# Refining a minibinder against a DinB family protein

The target is a DinB family protein from Cytophagia.

Target sequence: MKLYLFLVLLCASVVANAQNRTAELRQELIDAFDMSEKYSLKICDQMPAEFYQFKATDSVMTFAEQWRHCVIFSINQIAGRTGVVNPLKERKLPKVMNKDQVVSEVKAMYAFIRKTVQELPEAKLYEKTGFTNGEIPMWRLIYAVENHIIHHRGQVIVYLRLKNIVPEGYVGW

Starting minibinder sequence: MITKELVKEILEFLMEKKVLVTDDEDYVKSLLQEDPDEDDLEDAFDYLVQMAKNFGVDISEFLNQ

Predicted complex (target, then binder):
Amino acid sequence: MKLYLFLVLLCASVVANAQNRTAELRQELIDAFDMSEKYSLKICDQMPAEFYQFKATDSVMTFAEQWRHCVIFSINQIAGRTGVVNPLKERKLPKVMNKDQVVSEVKAMYAFIRKTVQELPEAKLYEKTGFTNGEIPMWRLIYAVENHIIHHRGQVIVYLRLKNIVPEGYVGW
Amino acid sequence: MITKELVKEILEFLMEKKVLVTDDEDYVKSLLQEDPDEDDLEDAFDYLVQMAKNFGVDISEFLNQ
């Protein structure tokens, strides 16, 4: 009897500790994406609407296309690997997006990411998914989406410079 | 008609010509995953056509299918 009660209490403690660690992981991911969104939206705001189809050379995407690419990539990578409903199956992005459309879709992208981080079952966050030379846990894939956004955001910050606009100061963590 | 197979063929060809990088490949593959609908296929196709244009690569052999 005492041994049985001890084992039950030990199992409950282990489960509670694991849930606390996952709650911290979710909060750190959400905080990172909140900061990422604030930075992205500031950069979108700084670019005048008339320059949204500007591109630095013929071999790169336009300012609007860079953001469209980020939105599609982020949502498709996350939905395709987690199995959550992909909002882009029902609502397609316009091929050419103006400033208001880009801002709207960037906000929707970040909302989708945060909702997924919040609601994905604990087991799914740690489930392995394919990556270059191996497998990574799903939470790492979600973070890799942030790295991809950072990559393209850095490119469009140069577009601001090319239009003689002083870009928002770096706010990376 | 744009098919998943056509898009894959163009993707592989442009990768062989070394005008695409991993980001381009992963973007296209993200549109092709599961059961891509007509809009997904068109999006991927248009992306690859534009990249071919950007780098002056002739893909006309794929456009007659």

All structures and binding effects described here come from computation, and none has been measured.

## Round 1: Y47L

The replacement Y47L is predicted to diminish binding sharply. Tyr47, on the binder's third helix, only grazes the target's His69, yet with leucine there the binder has no reliable placement on the target. So light a contact does not explain the loss, although the aromatic ring may help support the binder's own fold. The starting sequence remains the working design.

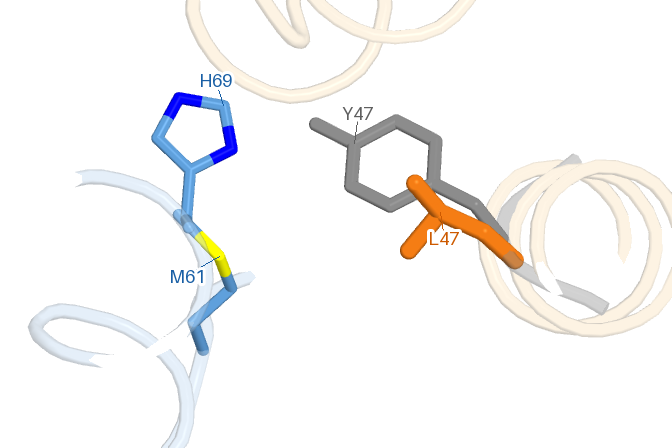
Y47L laid onto the earlier pose, with the old side chain in gray, the new one in orange and the target's Met61 and His69 in blue. Here and below, any dashes link polar atoms that lie close in one sampled model; the text follows the consensus of the predictions, so the two can differ.

## Round 2: D37E

With D37E, computed binding goes down. Asp37 lies in the loop between the binder's second and third helices and forms a salt bridge with the target's Lys92. Glutamate keeps the charge but carries it one methylene farther out, and the predicted pose becomes uncertain. Charge alone seems insufficient here, so Asp37 stays.

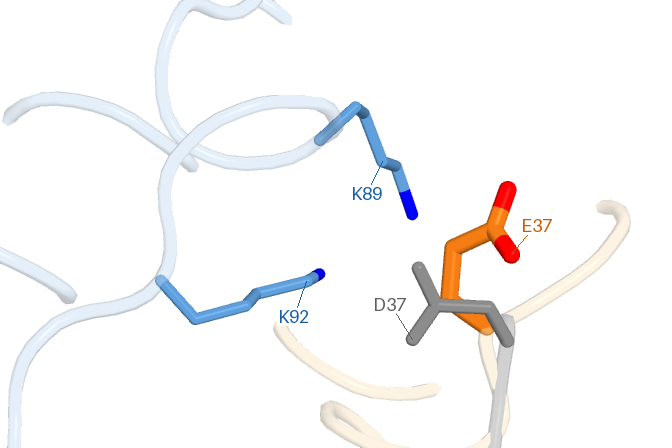
D37E laid onto the earlier pose, near the target's Lys89 and Lys92.

## Round 3: Y27Q

The Y27Q variant ranks far lower than the working design. From the binder's second helix, Tyr27 rests against the target's His69, Ile72 and Phe73, a patch well suited to a broad aromatic ring. Glutamine is flexible and polar and probably cannot cover that surface. No dependable pose emerges with it, and the tyrosine is retained.

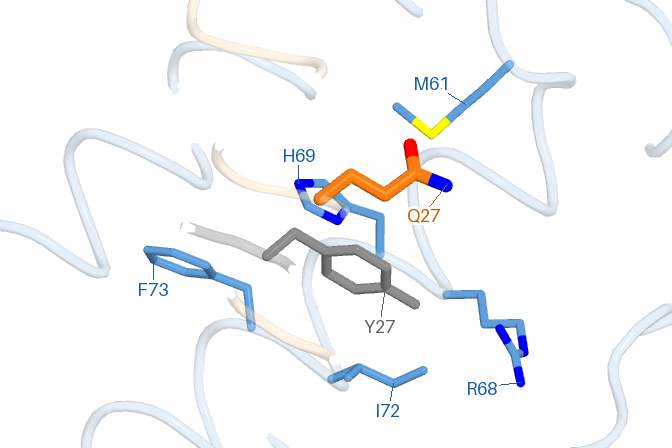
Y27Q with the target's Met61, Arg68, His69, Ile72 and Phe73.

## Round 4: E34Q

E34Q is predicted to boost binding. Glu34, in the binder's loop, just brushes the target's Gly80, and glutamine brushes both Gly80 and Lys89, too small a difference to account for the gain. One possibility is that a neutral amide, which can donate as well as accept hydrogen bonds, is more comfortable than a carboxylate at the edge of the interface. Gln34 enters the working design.

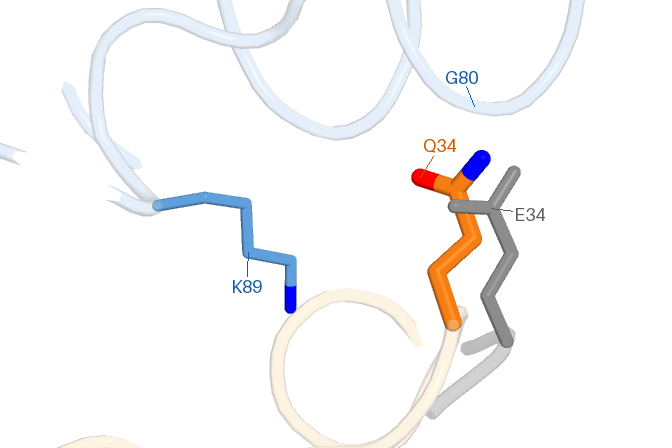
E34Q beside the target's Gly80 and Lys89.

## Round 5: D39E

D39E leaves computed binding essentially unchanged. Asp39, early in the binder's third helix, leans against the target's Lys92, and glutamate does likewise. The salt bridge from the binder's Asp43 to the target's Lys95 disappears at no evident net cost, which suggests that this pairing is dispensable. The working design keeps Asp39.

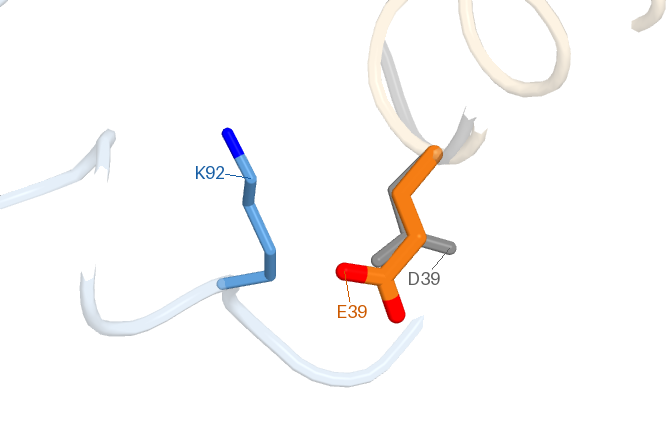
D39E next to the target's Lys92.

## Round 6: Q34Y

After Q34Y, the binder is predicted to bind more weakly. Where Gln34 makes only glancing contact with the target's Gly80 and Lys89, tyrosine lies against Gly80 and hydrogen-bonds to its backbone. These closer contacts do not explain the decline, though a rigid, bulky ring may be awkward for the loop to accommodate. Gln34 stays.

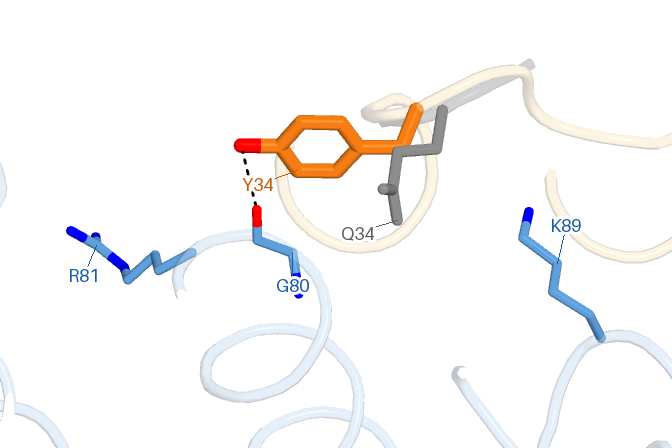
Q34Y with the target's Gly80, Arg81 and Lys89.

## Round 7: D35I

Computed binding drops steeply with D35I. The binder's Asp35 is another loop residue, with only marginal contact to the target's Lys89, but the isoleucine variant cannot be placed with confidence. The direct contact is a poor guide here. Aspartate often stabilizes turns, so a branched hydrophobic residue might distort the loop, and it also removes negative charge near a lysine. The replacement is discarded.

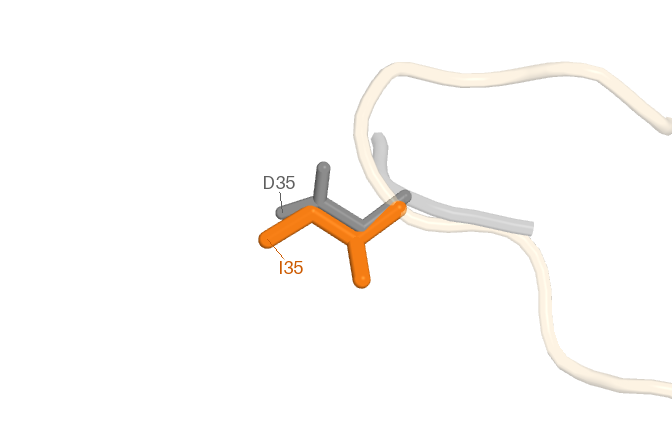
D35I laid onto the earlier pose, with no target residue close enough to be drawn.

## Round 8: D43F

D43F is predicted to be very harmful. Asp43, on the binder's third helix, forms salt bridges with the target's Arg68 and Lys95. Phenylalanine puts a large uncharged ring between these basic side chains, and the complex no longer has a convincing pose. Lost charge pairing and added bulk could both contribute. Asp43 remains.

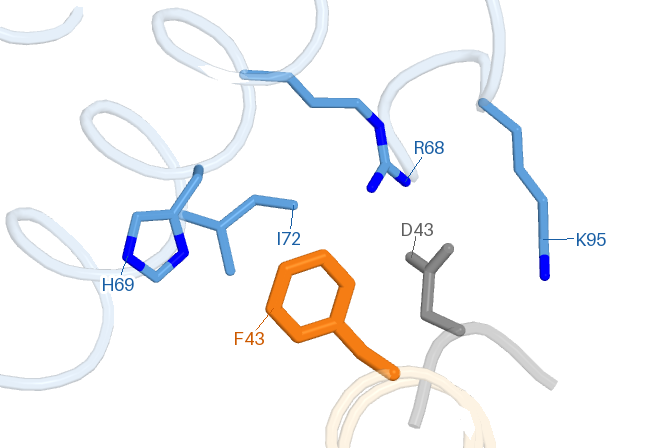
D43F among the target's Arg68, His69, Ile72 and Lys95.

## Round 9: P36Q

P36Q ranks lower than the working design. Proline and glutamine at this position in the binder's loop both skim the target's Lys89, but the binder shifts on the target after the replacement. Proline restricts the backbone, so its contribution may be to hold the neighboring residues in register. Pro36 is kept.

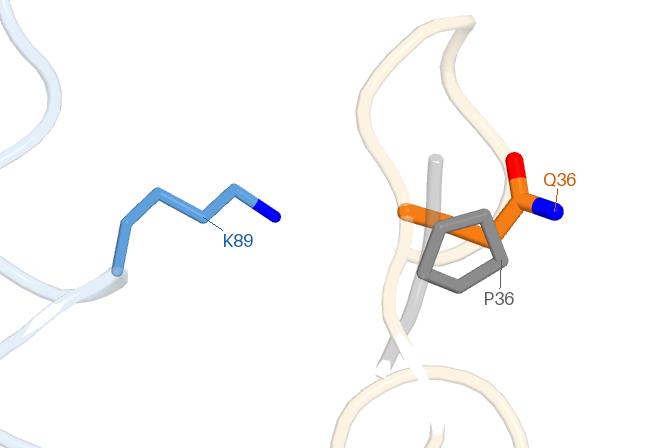
P36Q near the target's Lys89.

## Round 10: D39Q

The replacement D39Q is predicted to be harmless, but no real help. Like the binder's Asp39, glutamine rests on the target's Lys92, and it adds a hydrogen bond to the backbone of the target's Leu93. Elsewhere, the binder's Tyr47 settles against the target's His69 and its Gln50 bonds to the backbone of the target's Asp58, while its Asp23 loses a hydrogen bond to His69. These changes may offset one another, and a negative charge appears unnecessary at position 39. The working design is unchanged.

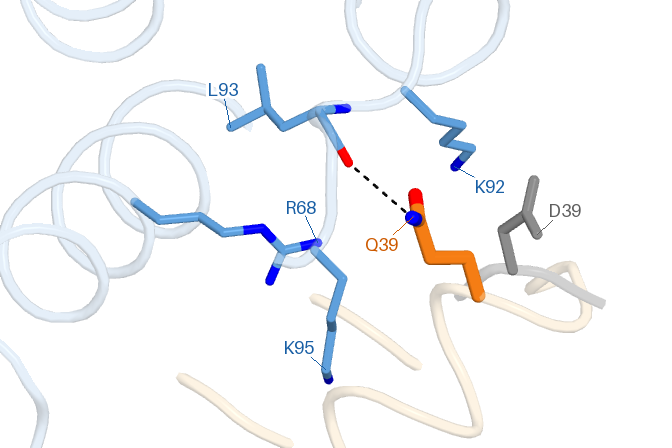
D39Q with the target's Arg68, Lys92, Leu93 and Lys95.

## Round 11: D37N

D37N is predicted to diminish binding. Asparagine is close to the binder's Asp37 in size but uncharged, so the salt bridge to the target's Lys92 goes, no persistent contact replaces it, and the binder moves. Taken with the glutamate of round 2, this suggests that the position needs both the charge and the short reach of aspartate, which is retained.

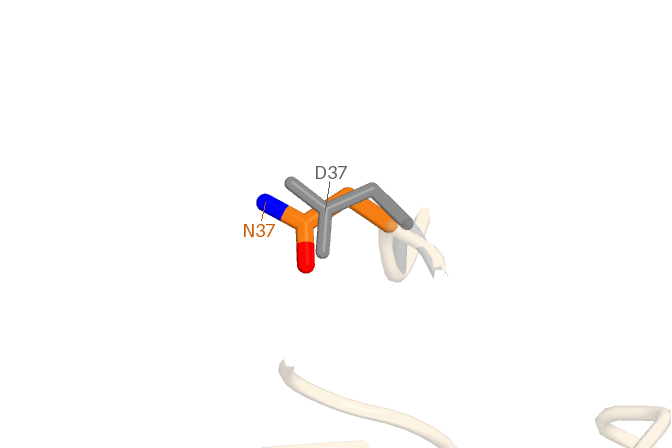
D37N with the old binder laid onto the new pose and no target residue close enough to be drawn.

## Round 12: Q33M

With Q33M, computed binding goes up substantially. Gln33, at the start of the binder's loop, hydrogen-bonds to the backbone of the target's Asn76. Methionine gives up that bond and lies along the target's Gln77 and Gly80, while its own backbone bonds to the target's Lys89. The binder's Asp26 also gains a backbone hydrogen bond to Gln77.

Glycine has no side chain and leaves the surface of the target helix open, so a flexible nonpolar residue can approach closely. That fit probably seats this part of the binder more snugly. Met33 joins Gln34 in the working design.

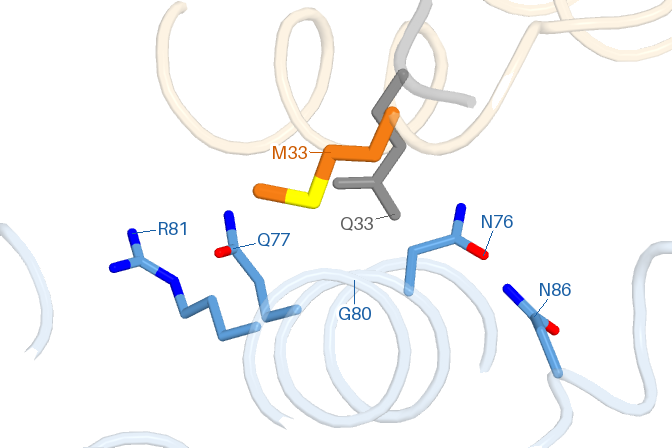
Q33M with the target's Asn76, Gln77, Gly80, Arg81 and Asn86.

## Round 13: D26M

The D26M variant is predicted to bind more tightly. Asp26, on the binder's second helix, sits against the target's Phe73, an unfavorable partner for a carboxylate. Methionine preserves that contact and the backbone hydrogen bond to the target's Gln77, and extends to the target's Phe131 as well. Its sulfur-containing chain suits aromatic rings, and the gain plausibly comes from covering more nonpolar surface without burying a charge. Met26 is carried forward.

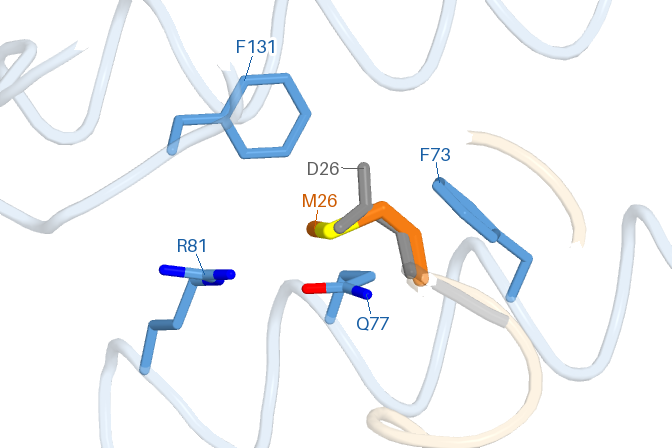
D26M with the target's Phe73, Gln77, Arg81 and Phe131.

## Round 14: M33E

M33E is predicted to be harmful. In the working design, the binder's Met33 spans the target's Gln77, Gly80 and Arg81 and makes a backbone hydrogen bond to Lys89, whereas glutamate retains only a faint contact with Arg81. The binder's Ser30 moves its packing from the target's Gln77 to Asn76, and the binder's Gln34 loses its hydrogen bond to the target's Asn86.

Despite the nearby arginine, no salt bridge forms. Both glutamine and glutamate fare worse than methionine here, pointing to a preference for nonpolar packing. Met33 stays.

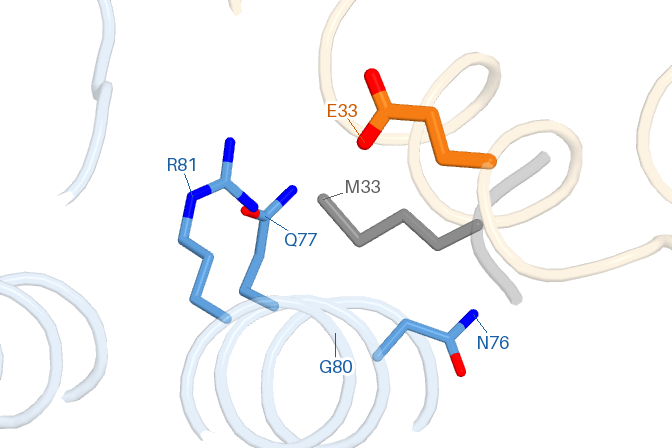
M33E with the target's Asn76, Gln77, Gly80 and Arg81.

## Round 15: D39A

D39A ranks about level with the working design. Even alanine maintains the contact that the binder's Asp39 makes with the target's Lys92, and the binder's Tyr47 comes closer to the target's His69. Since aspartate, glutamate, glutamine and alanine all perform similarly, the useful contact probably involves only the base of the side chain. With nothing gained, Asp39 remains.

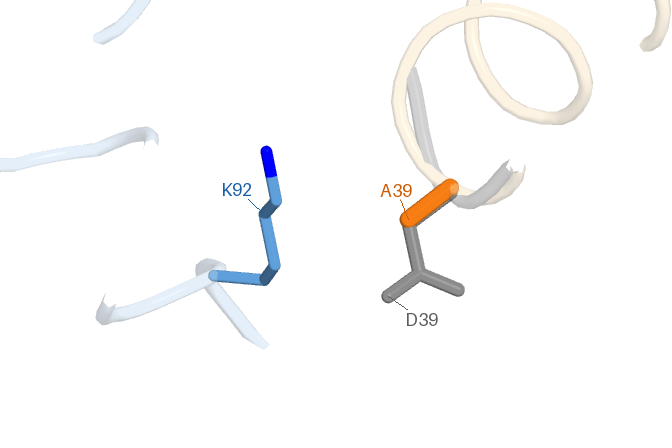
D39A beside the target's Lys92.

## Round 16: D40S

D40S is predicted to weaken binding severely. Asp40, on the binder's third helix, forms salt bridges with the target's Lys89 and Lys92, while the short, neutral serine holds no lasting contact. The effect spreads to the binder's loop, where Met33 lifts off the target's Gly80 and Gln34 loses its bond to the target's Asn86.

The binder's Asp43 regains its salt bridge to the target's Lys95, but this does not compensate. Asp40 appears to be an anchor that also keeps the loop seated, and it is retained.

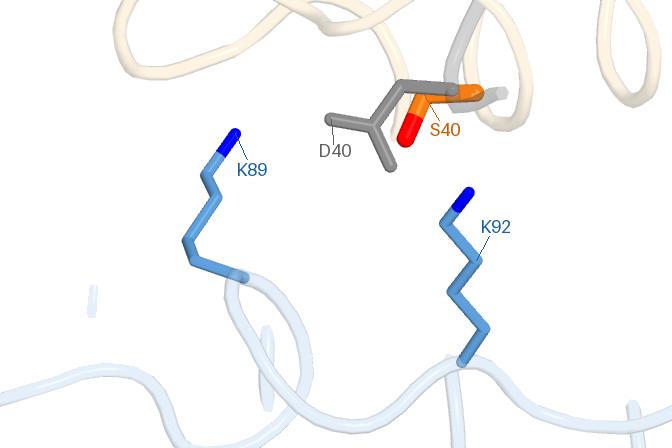
D40S with the target's Lys89 and Lys92.

## Round 17: T22L

Computed binding holds roughly steady with T22L. Thr22, on the binder's second helix, has only a passing contact with the target's Thr132, and leucine does no more. A larger hydrophobic side chain seems to find nothing useful to cover at this rim of the interface, so the working design keeps Thr22.

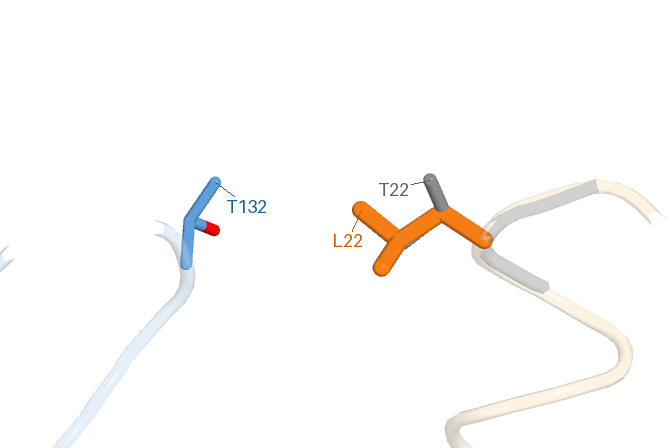
T22L near the target's Thr132.

## The final design

The best design of the run carries E34Q, Q33M and D26M. It ranks far higher than the starting sequence, and its interface is predicted with confidence.

Final sequence: MITKELVKEILEFLMEKKVLVTDDEMYVKSLLMQDPDEDDLEDAFDYLVQMAKNFGVDISEFLNQ

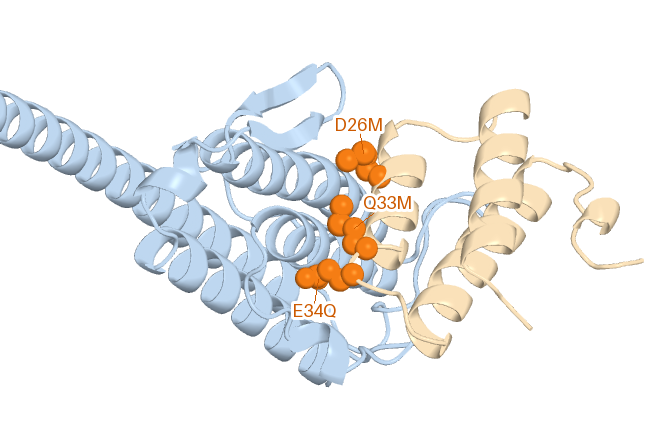
The whole final complex, with the target in pale blue, the binder in pale orange and the side chains that differ from the start as orange spheres.

## What this target wants from a binder

The predictions favor nonpolar coverage of the target helix running from His69 to Arg81. That means an aromatic ring at binder position 27, against the target's His69, Ile72 and Phe73, with methionine at 26 for the target's Phe73 and Phe131 and at 33 for its Gln77, Gly80 and Arg81. The polar or charged residues seen at these positions do less well. The binder's Asp23 hydrogen-bonds to the target's His69, His148 and His152, and the binder's Ser30 and Leu31 add contacts along the helix, though their importance is untested.

On the target's basic surface, the predictions favor precisely placed aspartates: binder position 37 for Lys92, 40 for Lys89 and Lys92, and 43 for Arg68. Neutral replacements at any of these are best avoided, as is the longer glutamate at 37.

Light contact is no guarantee that a position is free to change. The binder's Asp35, Pro36 and Tyr47 are all preferred to the replacements tried, perhaps for structural reasons, and position 34 does better with glutamine than with glutamate or tyrosine. The predicted room for variation lies at binder position 39, which accepts small, acidic or amide side chains, and at 22, where threonine and leucine perform alike.